The target is a bacterial nucleotidyltransferase.

Target sequence: MMDDDLDIRWKQRFQNFEKSLKLLEGALAVRSPDIYQRAGMIQFFETTFELSWKMMKDYFEAEGFSDVKSPRAAIKQGFESGLLQEGHAWMELLKDRNLTAHTYDEETAEKVEKLIEGKYIPIIRDLHETFKKLNDA

Starting nanobody, numbered sequentially along the chain: QGQLVESGGGLVQPGGSLRLSCADAGDGISGTLSAWYRQAPGKERELVARILINGGTDYADFVKGRFTISRDNAKSTLYLQMNSLKPEDTAMYYCARSGRGRIQYAYWGQGTRVTVSA

Folding the sequences together gives this model.
């Protein structure tokens, strides 16, 4: 059955974002993770961020915006439009995601995990709640 | 469809308080992007406070700690509690909301005047 909703693309992206966020949360719940488990957690974080900004891009395109073509543009428009609460924290998230986080260094991996758990997961969950309400509307 | 009517404005002394109300006679205010804006004479309309689609709140820097936005979904009413009012808060105050599932403000009230003077 074809979906009459013009917003199919961002709704499909939202489903993948939810799955990726759930995987990230599961990885963060692992106590005393080994190097492979930490690498996996960082990969889920990167995938979750990628899906979050592309989900916003798809939503803005469905709403008629045409200039959202980068992660930075999506965050900026998201804050301006009220999709995001903490624009500065999202810009820091983007900066940290762009760092070479795949090179394993135990100190760096612990820092990144702490930032994700303490700072970035809360703002990603806020975005999830926003899009859940948009999807249910 | 949805019409917004502000009330609660008036004349108040510096340091005083007012509670603005914005009644939505239409589709209900629940789950929308909802906001208070203000416009002083000769100035651009500016955001005061908003309730985001996820229910979180957002305030302009000049408000910090003095105003509280809230929403009563059962009454379809948006509120702005304004405390510690200053003469520079003198303005016409407008409520606005998006349509359901939308992020652009589709509905605006006609405004309620707030005057803060001795």
């Amino acid at each position: 059955m074809m979906d009459d909703d013009l917003d199919i693309r961002w709704k499909q992206r939202f489903q993948n974002f939810e799955k990726s966020l759930k995987l990230l949360e599961g990885a963060l719940a692992v106590r005393s993770p080994d190097i492979y488990q930490r690498a996996g957690m960082i990969q889920f974080f990167e995938t979750t961020f990628e899906l979050s900004w592309k989900m916003m891009k798809d939503y803005f395109e469905a709403e008629g915006f045409s200039d959202v073509k980068s992660p930075r543009a999506a965050i900026k428009q998201g804050f301006e439009s009220g999709l995001l609460q903490e624009g500065h924290a999202w810009m820091e998230l983007l900066k940290d995601r762009n760092l070479t986080a795949h090179t394993y260094d135990e100190e760096t991996a612990e820092k990144v995990e702490k930032l994700i758990e303490g700072k970035y997961i809360p703002i990603i969950r806020d975005l999830h709640e926003t899009f859940k309400k948009l999807n249910d509307a | 469809q949805g019409q917004l009517v502000e009330s609660g404005g008036g004349l108040v002394q510096p340091g005083g308080s007012l509670r603005l109300s914005c009644a939505d006679a239409g589709d209900g205010i629940s789950g929308t992007l909802s906001a208070w804006y203000r416009q002083a004479p000769g100035k651009e309309r500016e955001l005061v406070a908003r309730i985001l689609i996820n229910g979180g709140t957002d305030y302009a820097d000049f408000v910090k700690g003095r105003f509280t936005i809230s929403r009563d979904n059962a009454k379809s009413t948006l509120y702005l509690q304004m405390n510690s009012l200053k003469p520079e808060d003198t303005a016409m105050y407008y409520c606005a909301r998006s349509g359901r599932g939308r992020i652009q403000y589709a509905y605006w009230g006609q405004g309620t005047r707030v005057t803060v003077s001795a």

Every structure and outcome here reflects a computed view of the interface, not a lab measurement.

Would R50D plus N54T be considered an affinity-maturing change?

Result: No, predicted affinity erodes sharply. In the starting binder's CDR2, Arg50 hydrogen-bonds to the target backbone at Phe79 and Glu80, and Asn54 does so at Asp126. The variant cannot be placed reliably, and the two swaps' effects cannot be separated.

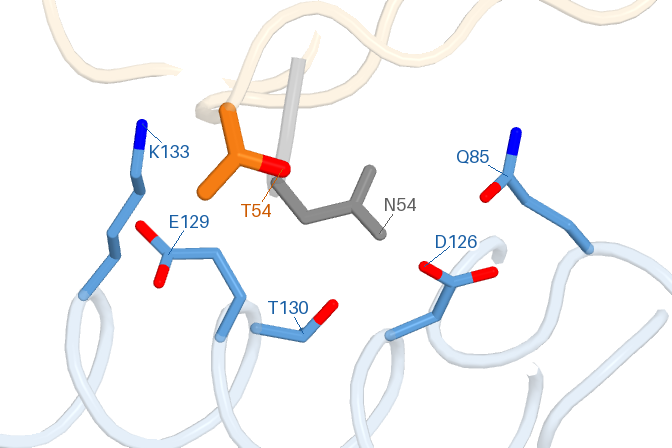
N54T overlaid on the earlier pose near target Asp126 and Thr130, with the old side chain gray, the new orange and target residues blue. Here and below, any dashes link polar atoms that lie close in one sampled model; a bond that most other predictions lack is treated as absent in the text.

Is R50I deleterious to binding of the target?

Result: Yes, it is predicted to be severely deleterious. No dependable pose emerges, but isoleucine's side chain cannot donate hydrogen bonds, so losing arginine's links to the target backbone is a likely cause.

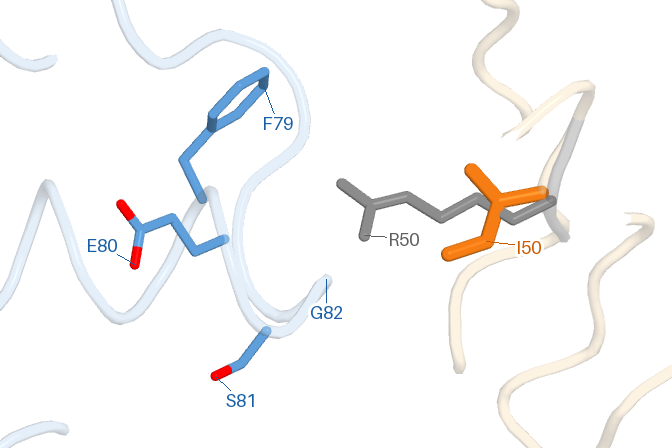
R50I overlaid on the earlier pose beside target Phe79 and Glu80.

If D58N were made, would binding suffer?

Result: No, predicted binding would improve. Binder Asp58 only grazes target Phe79, whereas Asn58 hydrogen-bonds to the backbone of target Gln85. An amide can donate a hydrogen bond where a carboxylate cannot, which plausibly explains the gain. This variant becomes the working design.

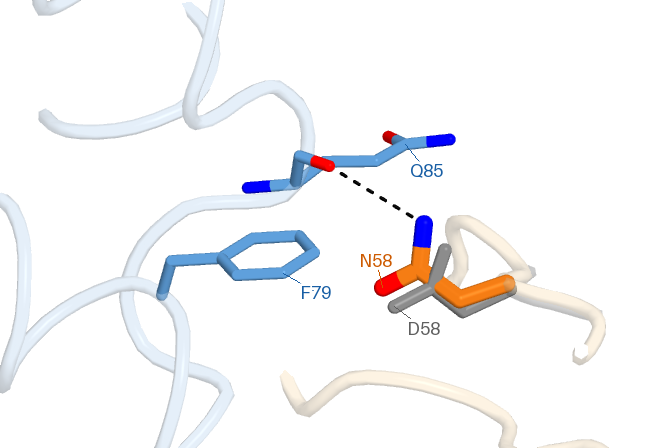
D58N with target Phe79 and Gln85.

Suppose T57V and G101E were introduced. What would happen to binding?

Result: It would probably weaken greatly. Binder Thr57 and Gly101 use their backbones to hydrogen-bond to target Gln85 and Tyr59, respectively. New side chains might disturb that geometry, though the variant's placement is too uncertain to tell.

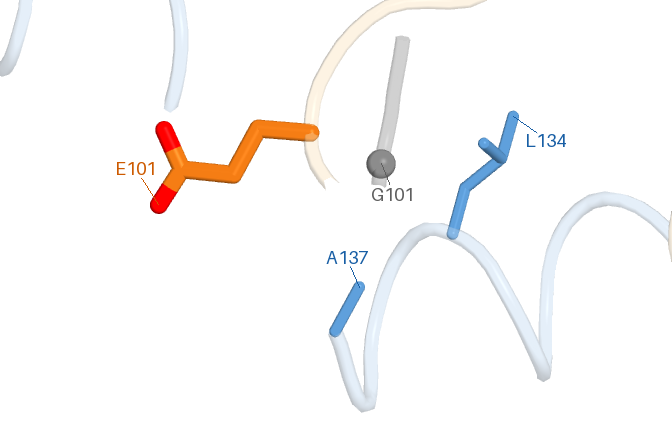
G101E overlaid on the earlier pose near target Leu134 and Ala137.

Would R50D with L52T mature affinity?

Result: No, computed affinity falls steeply, and no trustworthy pose remains. This step removes binder Arg50's hydrogen-bond donors and shortens Leu52, which rests against target Gly82 and Gln85. Either loss could contribute.

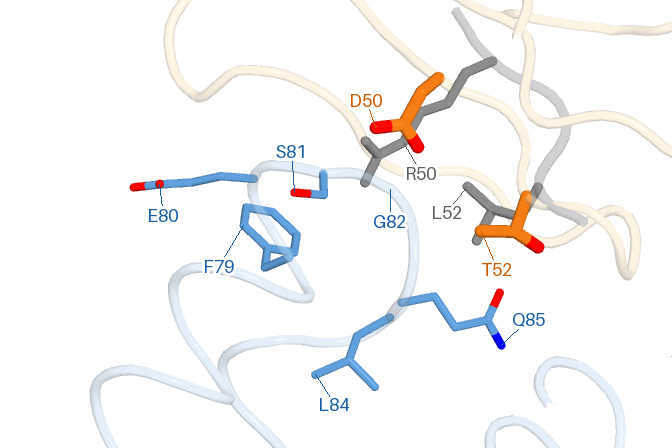
R50D and L52T with target Phe79, Glu80, Gly82 and Gln85.

Is L33Y deleterious to binding?

Result: Yes, strongly so in the prediction. Leu33, in the binder's CDR1, just brushes target Ser81 and Gly82. A tyrosine ring may be too bulky there, although the variant has no reliable structure to confirm it.

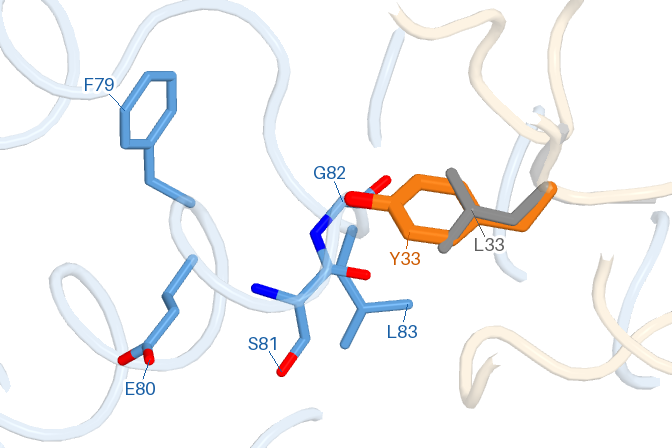
L33Y overlaid on the earlier pose beside target Ser81 and Gly82.

If N54L were made, would binding suffer?

Result: Yes, modelled binding would suffer. Leucine lies against target Asp126, Glu129, Thr130 and Lys133 but gives up asparagine's hydrogen bond to the Asp126 backbone. Binder Thr57 and Asn58 also lose their bonds to target Gln85. Greasy contact seems a poor trade on this polar patch.

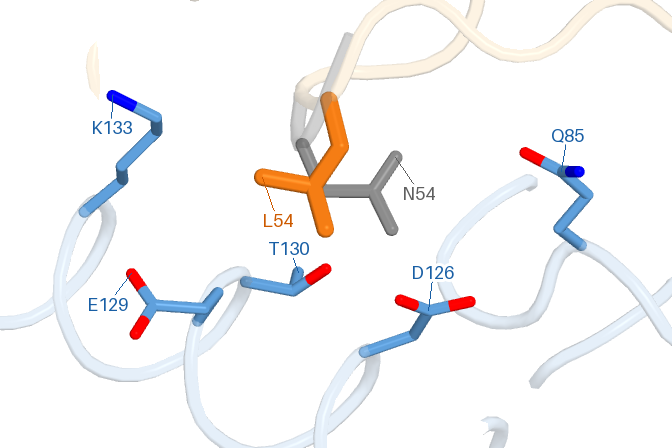
N54L with target Asp126, Glu129, Thr130 and Lys133.

Suppose R100K and I103L were introduced. How would binding respond?

Result: It is expected to weaken greatly. In CDR3, binder residue 100 skims target Ala137 either way. Binder Ile103 nestles among target Tyr59, Phe60, Phe65, Ser81 and Leu83, while leucine keeps only Tyr59 and Leu83. Binder Gly101 also loses its bond to target Tyr59, though binder Asn54 gains one to target Thr130. A poorer hydrophobic fit is plausible, but neither swap is tested alone.

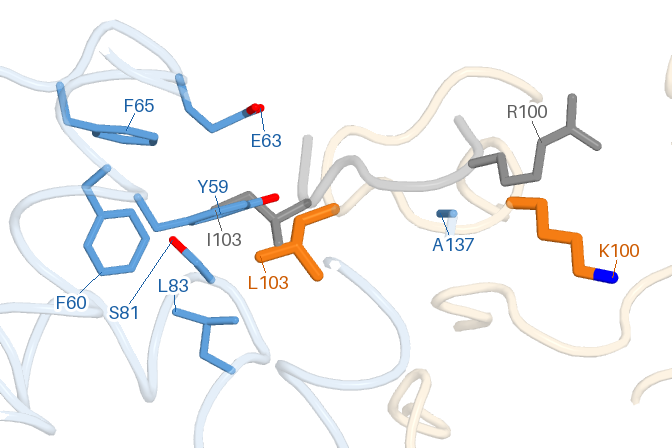
I103L and R100K with target Tyr59, Phe60, Phe65, Leu83 and Ala137.

Would L33N count as affinity-maturing?

Result: No, it erodes predicted affinity. Asparagine adds a hydrogen bond to the backbone of target Ser81, and binder Arg50, Asn54 and Arg102 gain contacts too. However, binder Ile103 loses touch with target Phe60 and Phe65, which may outweigh those additions.

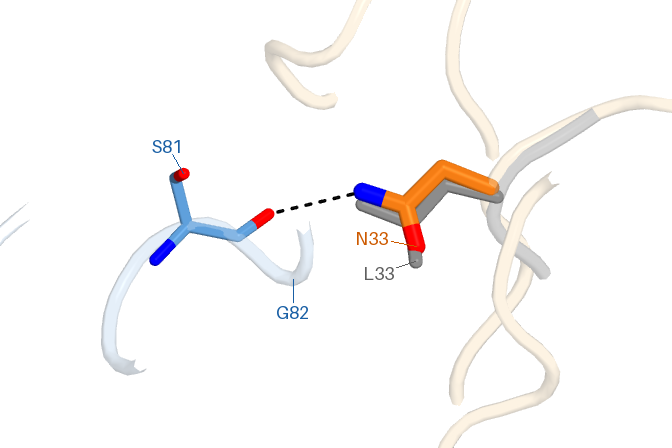
L33N with target Ser81 and Gly82.

Is R50V harmful to binding?

Result: Yes, the predicted harm is large, and the binder has no settled position. Like aspartate and isoleucine, valine lacks arginine's reach and hydrogen-bond donors, which the target backbone at Phe79 and Glu80 appears to need.

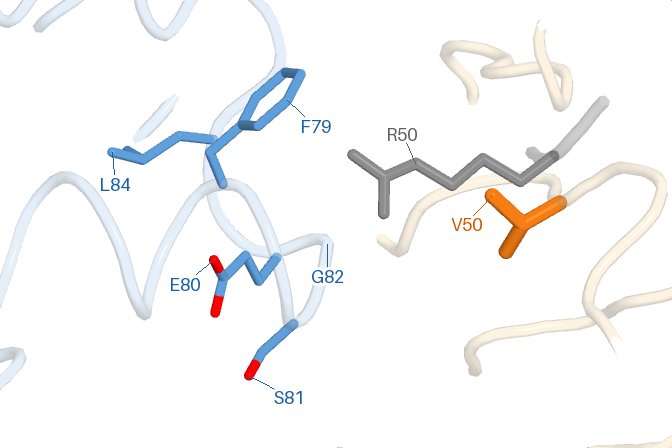
R50V with target Phe79, Glu80 and Gly82.

If L52H and G101F were made, would binding suffer?

Result: Yes, predicted binding would suffer badly. Rings replace both the leucine lying against target Gly82 and the glycine bonded to target Tyr59. Crowding is possible, but without a credible pose the cause stays open.

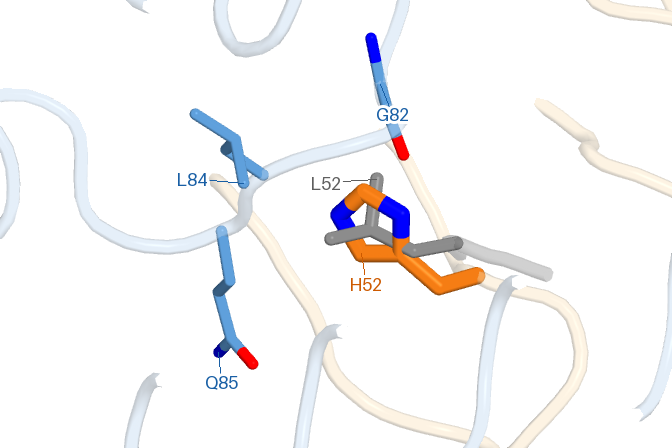
L52H overlaid on the earlier pose near target Gly82, Leu84 and Gln85.

Suppose N54H and N58H were introduced. What would happen?

Result: Binding would probably weaken a great deal. Both binder asparagines hydrogen-bond to the target backbone, at Asp126 and Gln85. Larger histidines may not reproduce that geometry, though their own contacts cannot be modelled reliably.

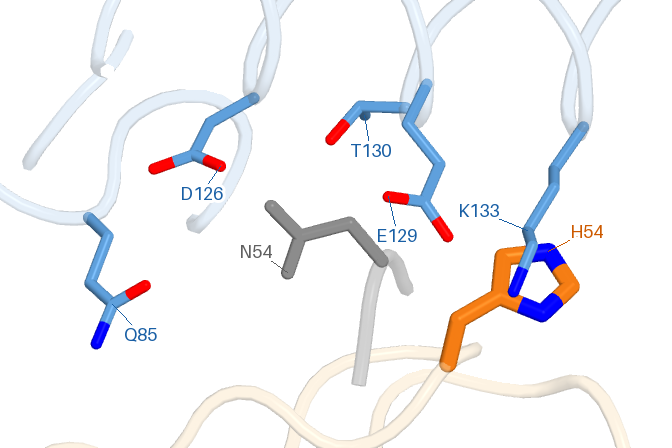
N54H overlaid on the earlier pose near target Asp126, Glu129 and Thr130.

Would G101H be an affinity-maturing swap?

Result: No, computed affinity declines. Histidine hydrogen-bonds to the backbone of target Lys133 and leans on Ala137, but glycine's backbone bond to target Tyr59 disappears. That bond, or the loop shape glycine permits, seems to be worth more.

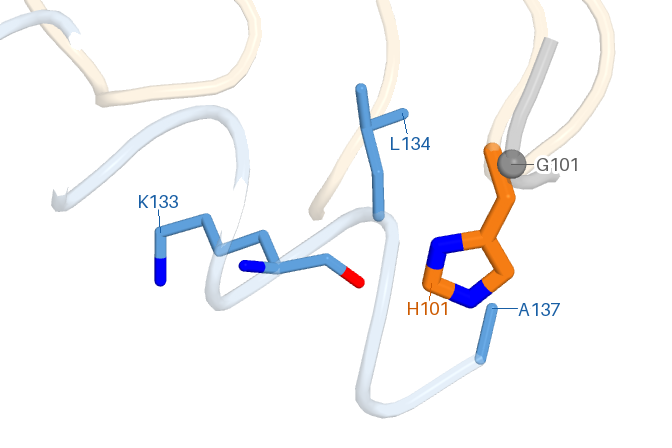
G101H with target Lys133, Leu134 and Ala137.

Is R102F deleterious to binding?

Result: Yes, it is predicted to be highly deleterious. Binder Arg102 forms a salt bridge with target Glu63, which uncharged phenylalanine cannot replace. That loss is the likely explanation, although the variant's pose is unresolved.

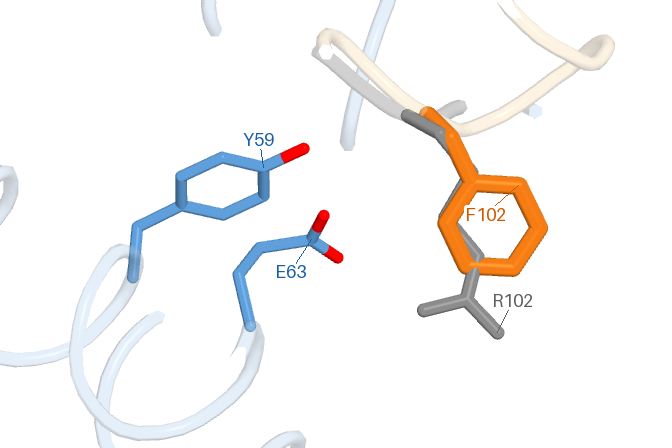
R102F overlaid on the earlier pose beside target Tyr59 and Glu63.

If L52G and N54S were made, would binding suffer?

Result: Yes, modelled binding would suffer heavily. Serine hydrogen-bonds to target Asp126 and Thr130, but glycine hardly reaches target Gly82 and Gln85, and binder Thr57 loses its bond to that glutamine. New contacts from binder Leu33 and Arg50 do not compensate. The missing leucine may be responsible, though this step does not isolate it.

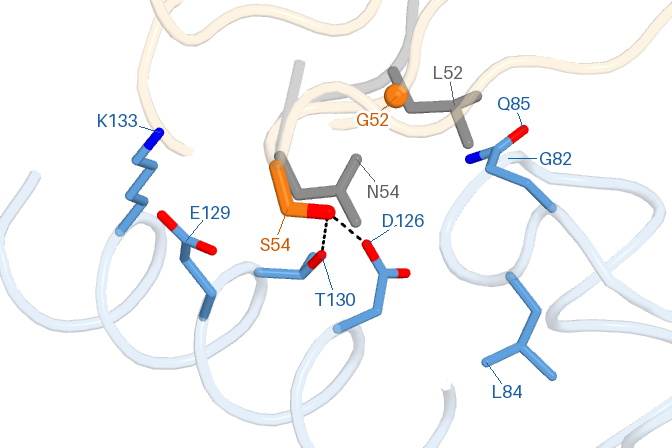
N54S and L52G with target Gly82, Gln85, Asp126 and Thr130.

Suppose N58T were introduced. What would binding do?

Result: It would probably weaken. Threonine still touches target Gln85 but makes no hydrogen bond to its backbone. Together with the earlier aspartate, this suggests that binder position 58 needs a donor with asparagine's reach.

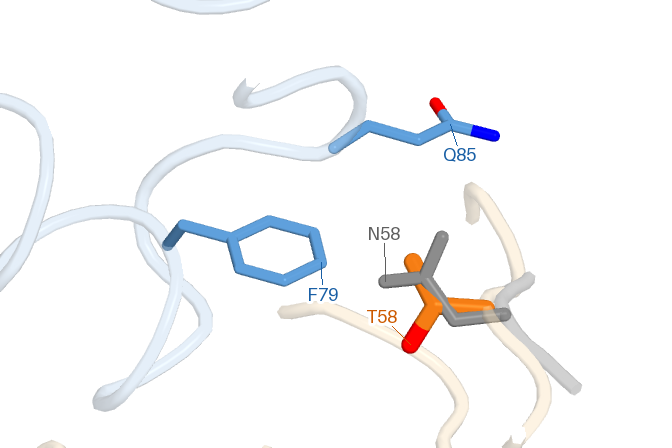
N58T with target Phe79 and Gln85.

Would T32V with G55D be considered affinity-maturing?

Result: Yes, predicted affinity improves. Binder Gly55 has no lasting target contact, whereas Asp55 forms a salt bridge with target Lys133. Binder residue 32 makes no consistent contact before or after. The charge pair is the visible gain, but a contribution from valine cannot be excluded. Both swaps join the working design.

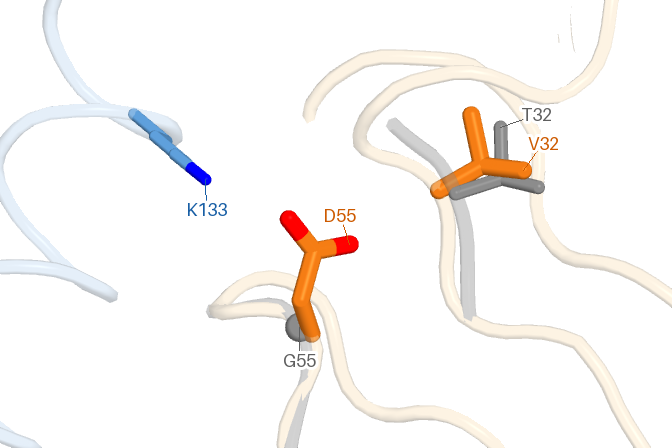
G55D and T32V with target Lys133.

The best design overall carries T32V, G55D and D58N, and is predicted to bind far better than the start, with a confidently modelled interface.

Final sequence: QGQLVESGGGLVQPGGSLRLSCADAGDGISGVLSAWYRQAPGKERELVARILINDGTNYADFVKGRFTISRDNAKSTLYLQMNSLKPEDTAMYYCARSGRGRIQYAYWGQGTRVTVSA

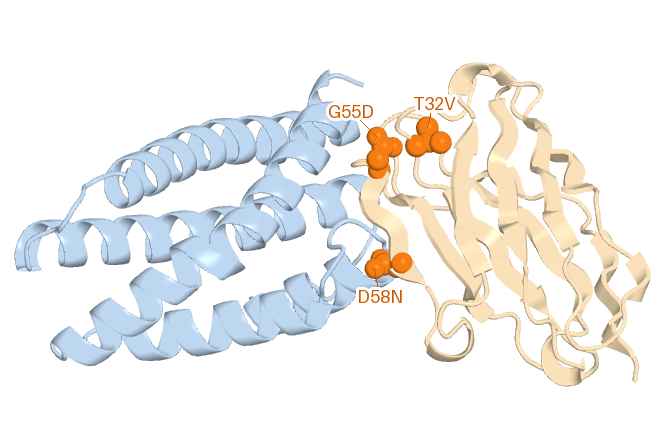
The final complex, with the target pale blue, the binder pale orange and the side chains changed from the start as orange spheres.

So what does this target want? The predictions favor a CDR2 that hydrogen-bonds to the target's backbone: a long donor, Arg50, for target Phe79 and Glu80, and compact amides, Asn54 and Asn58, for target Asp126 and Gln85. Hydrophobic binder Leu52 covers target Gly82 and Gln85, while binder Ile53, never varied, rests on target Thr130, Lys133 and Leu134. An acid at binder position 55 complements target Lys133, though it is tested only alongside T32V.

In CDR3, they favor glycine at 101 for its backbone bond to target Tyr59, a positive charge at 102 for target Glu63, and isoleucine at 103 for the hydrophobic cluster of target Tyr59, Phe60, Phe65 and Leu83.

They disfavor trading binder Arg50, Asn54 or Arg102 for hydrophobic residues, adding bulk at Gly101, and replacing Leu33 with tyrosine or asparagine. Above all, they argue against gaining a new contact at the expense of an existing backbone hydrogen bond or the fit against the target's aromatic cluster.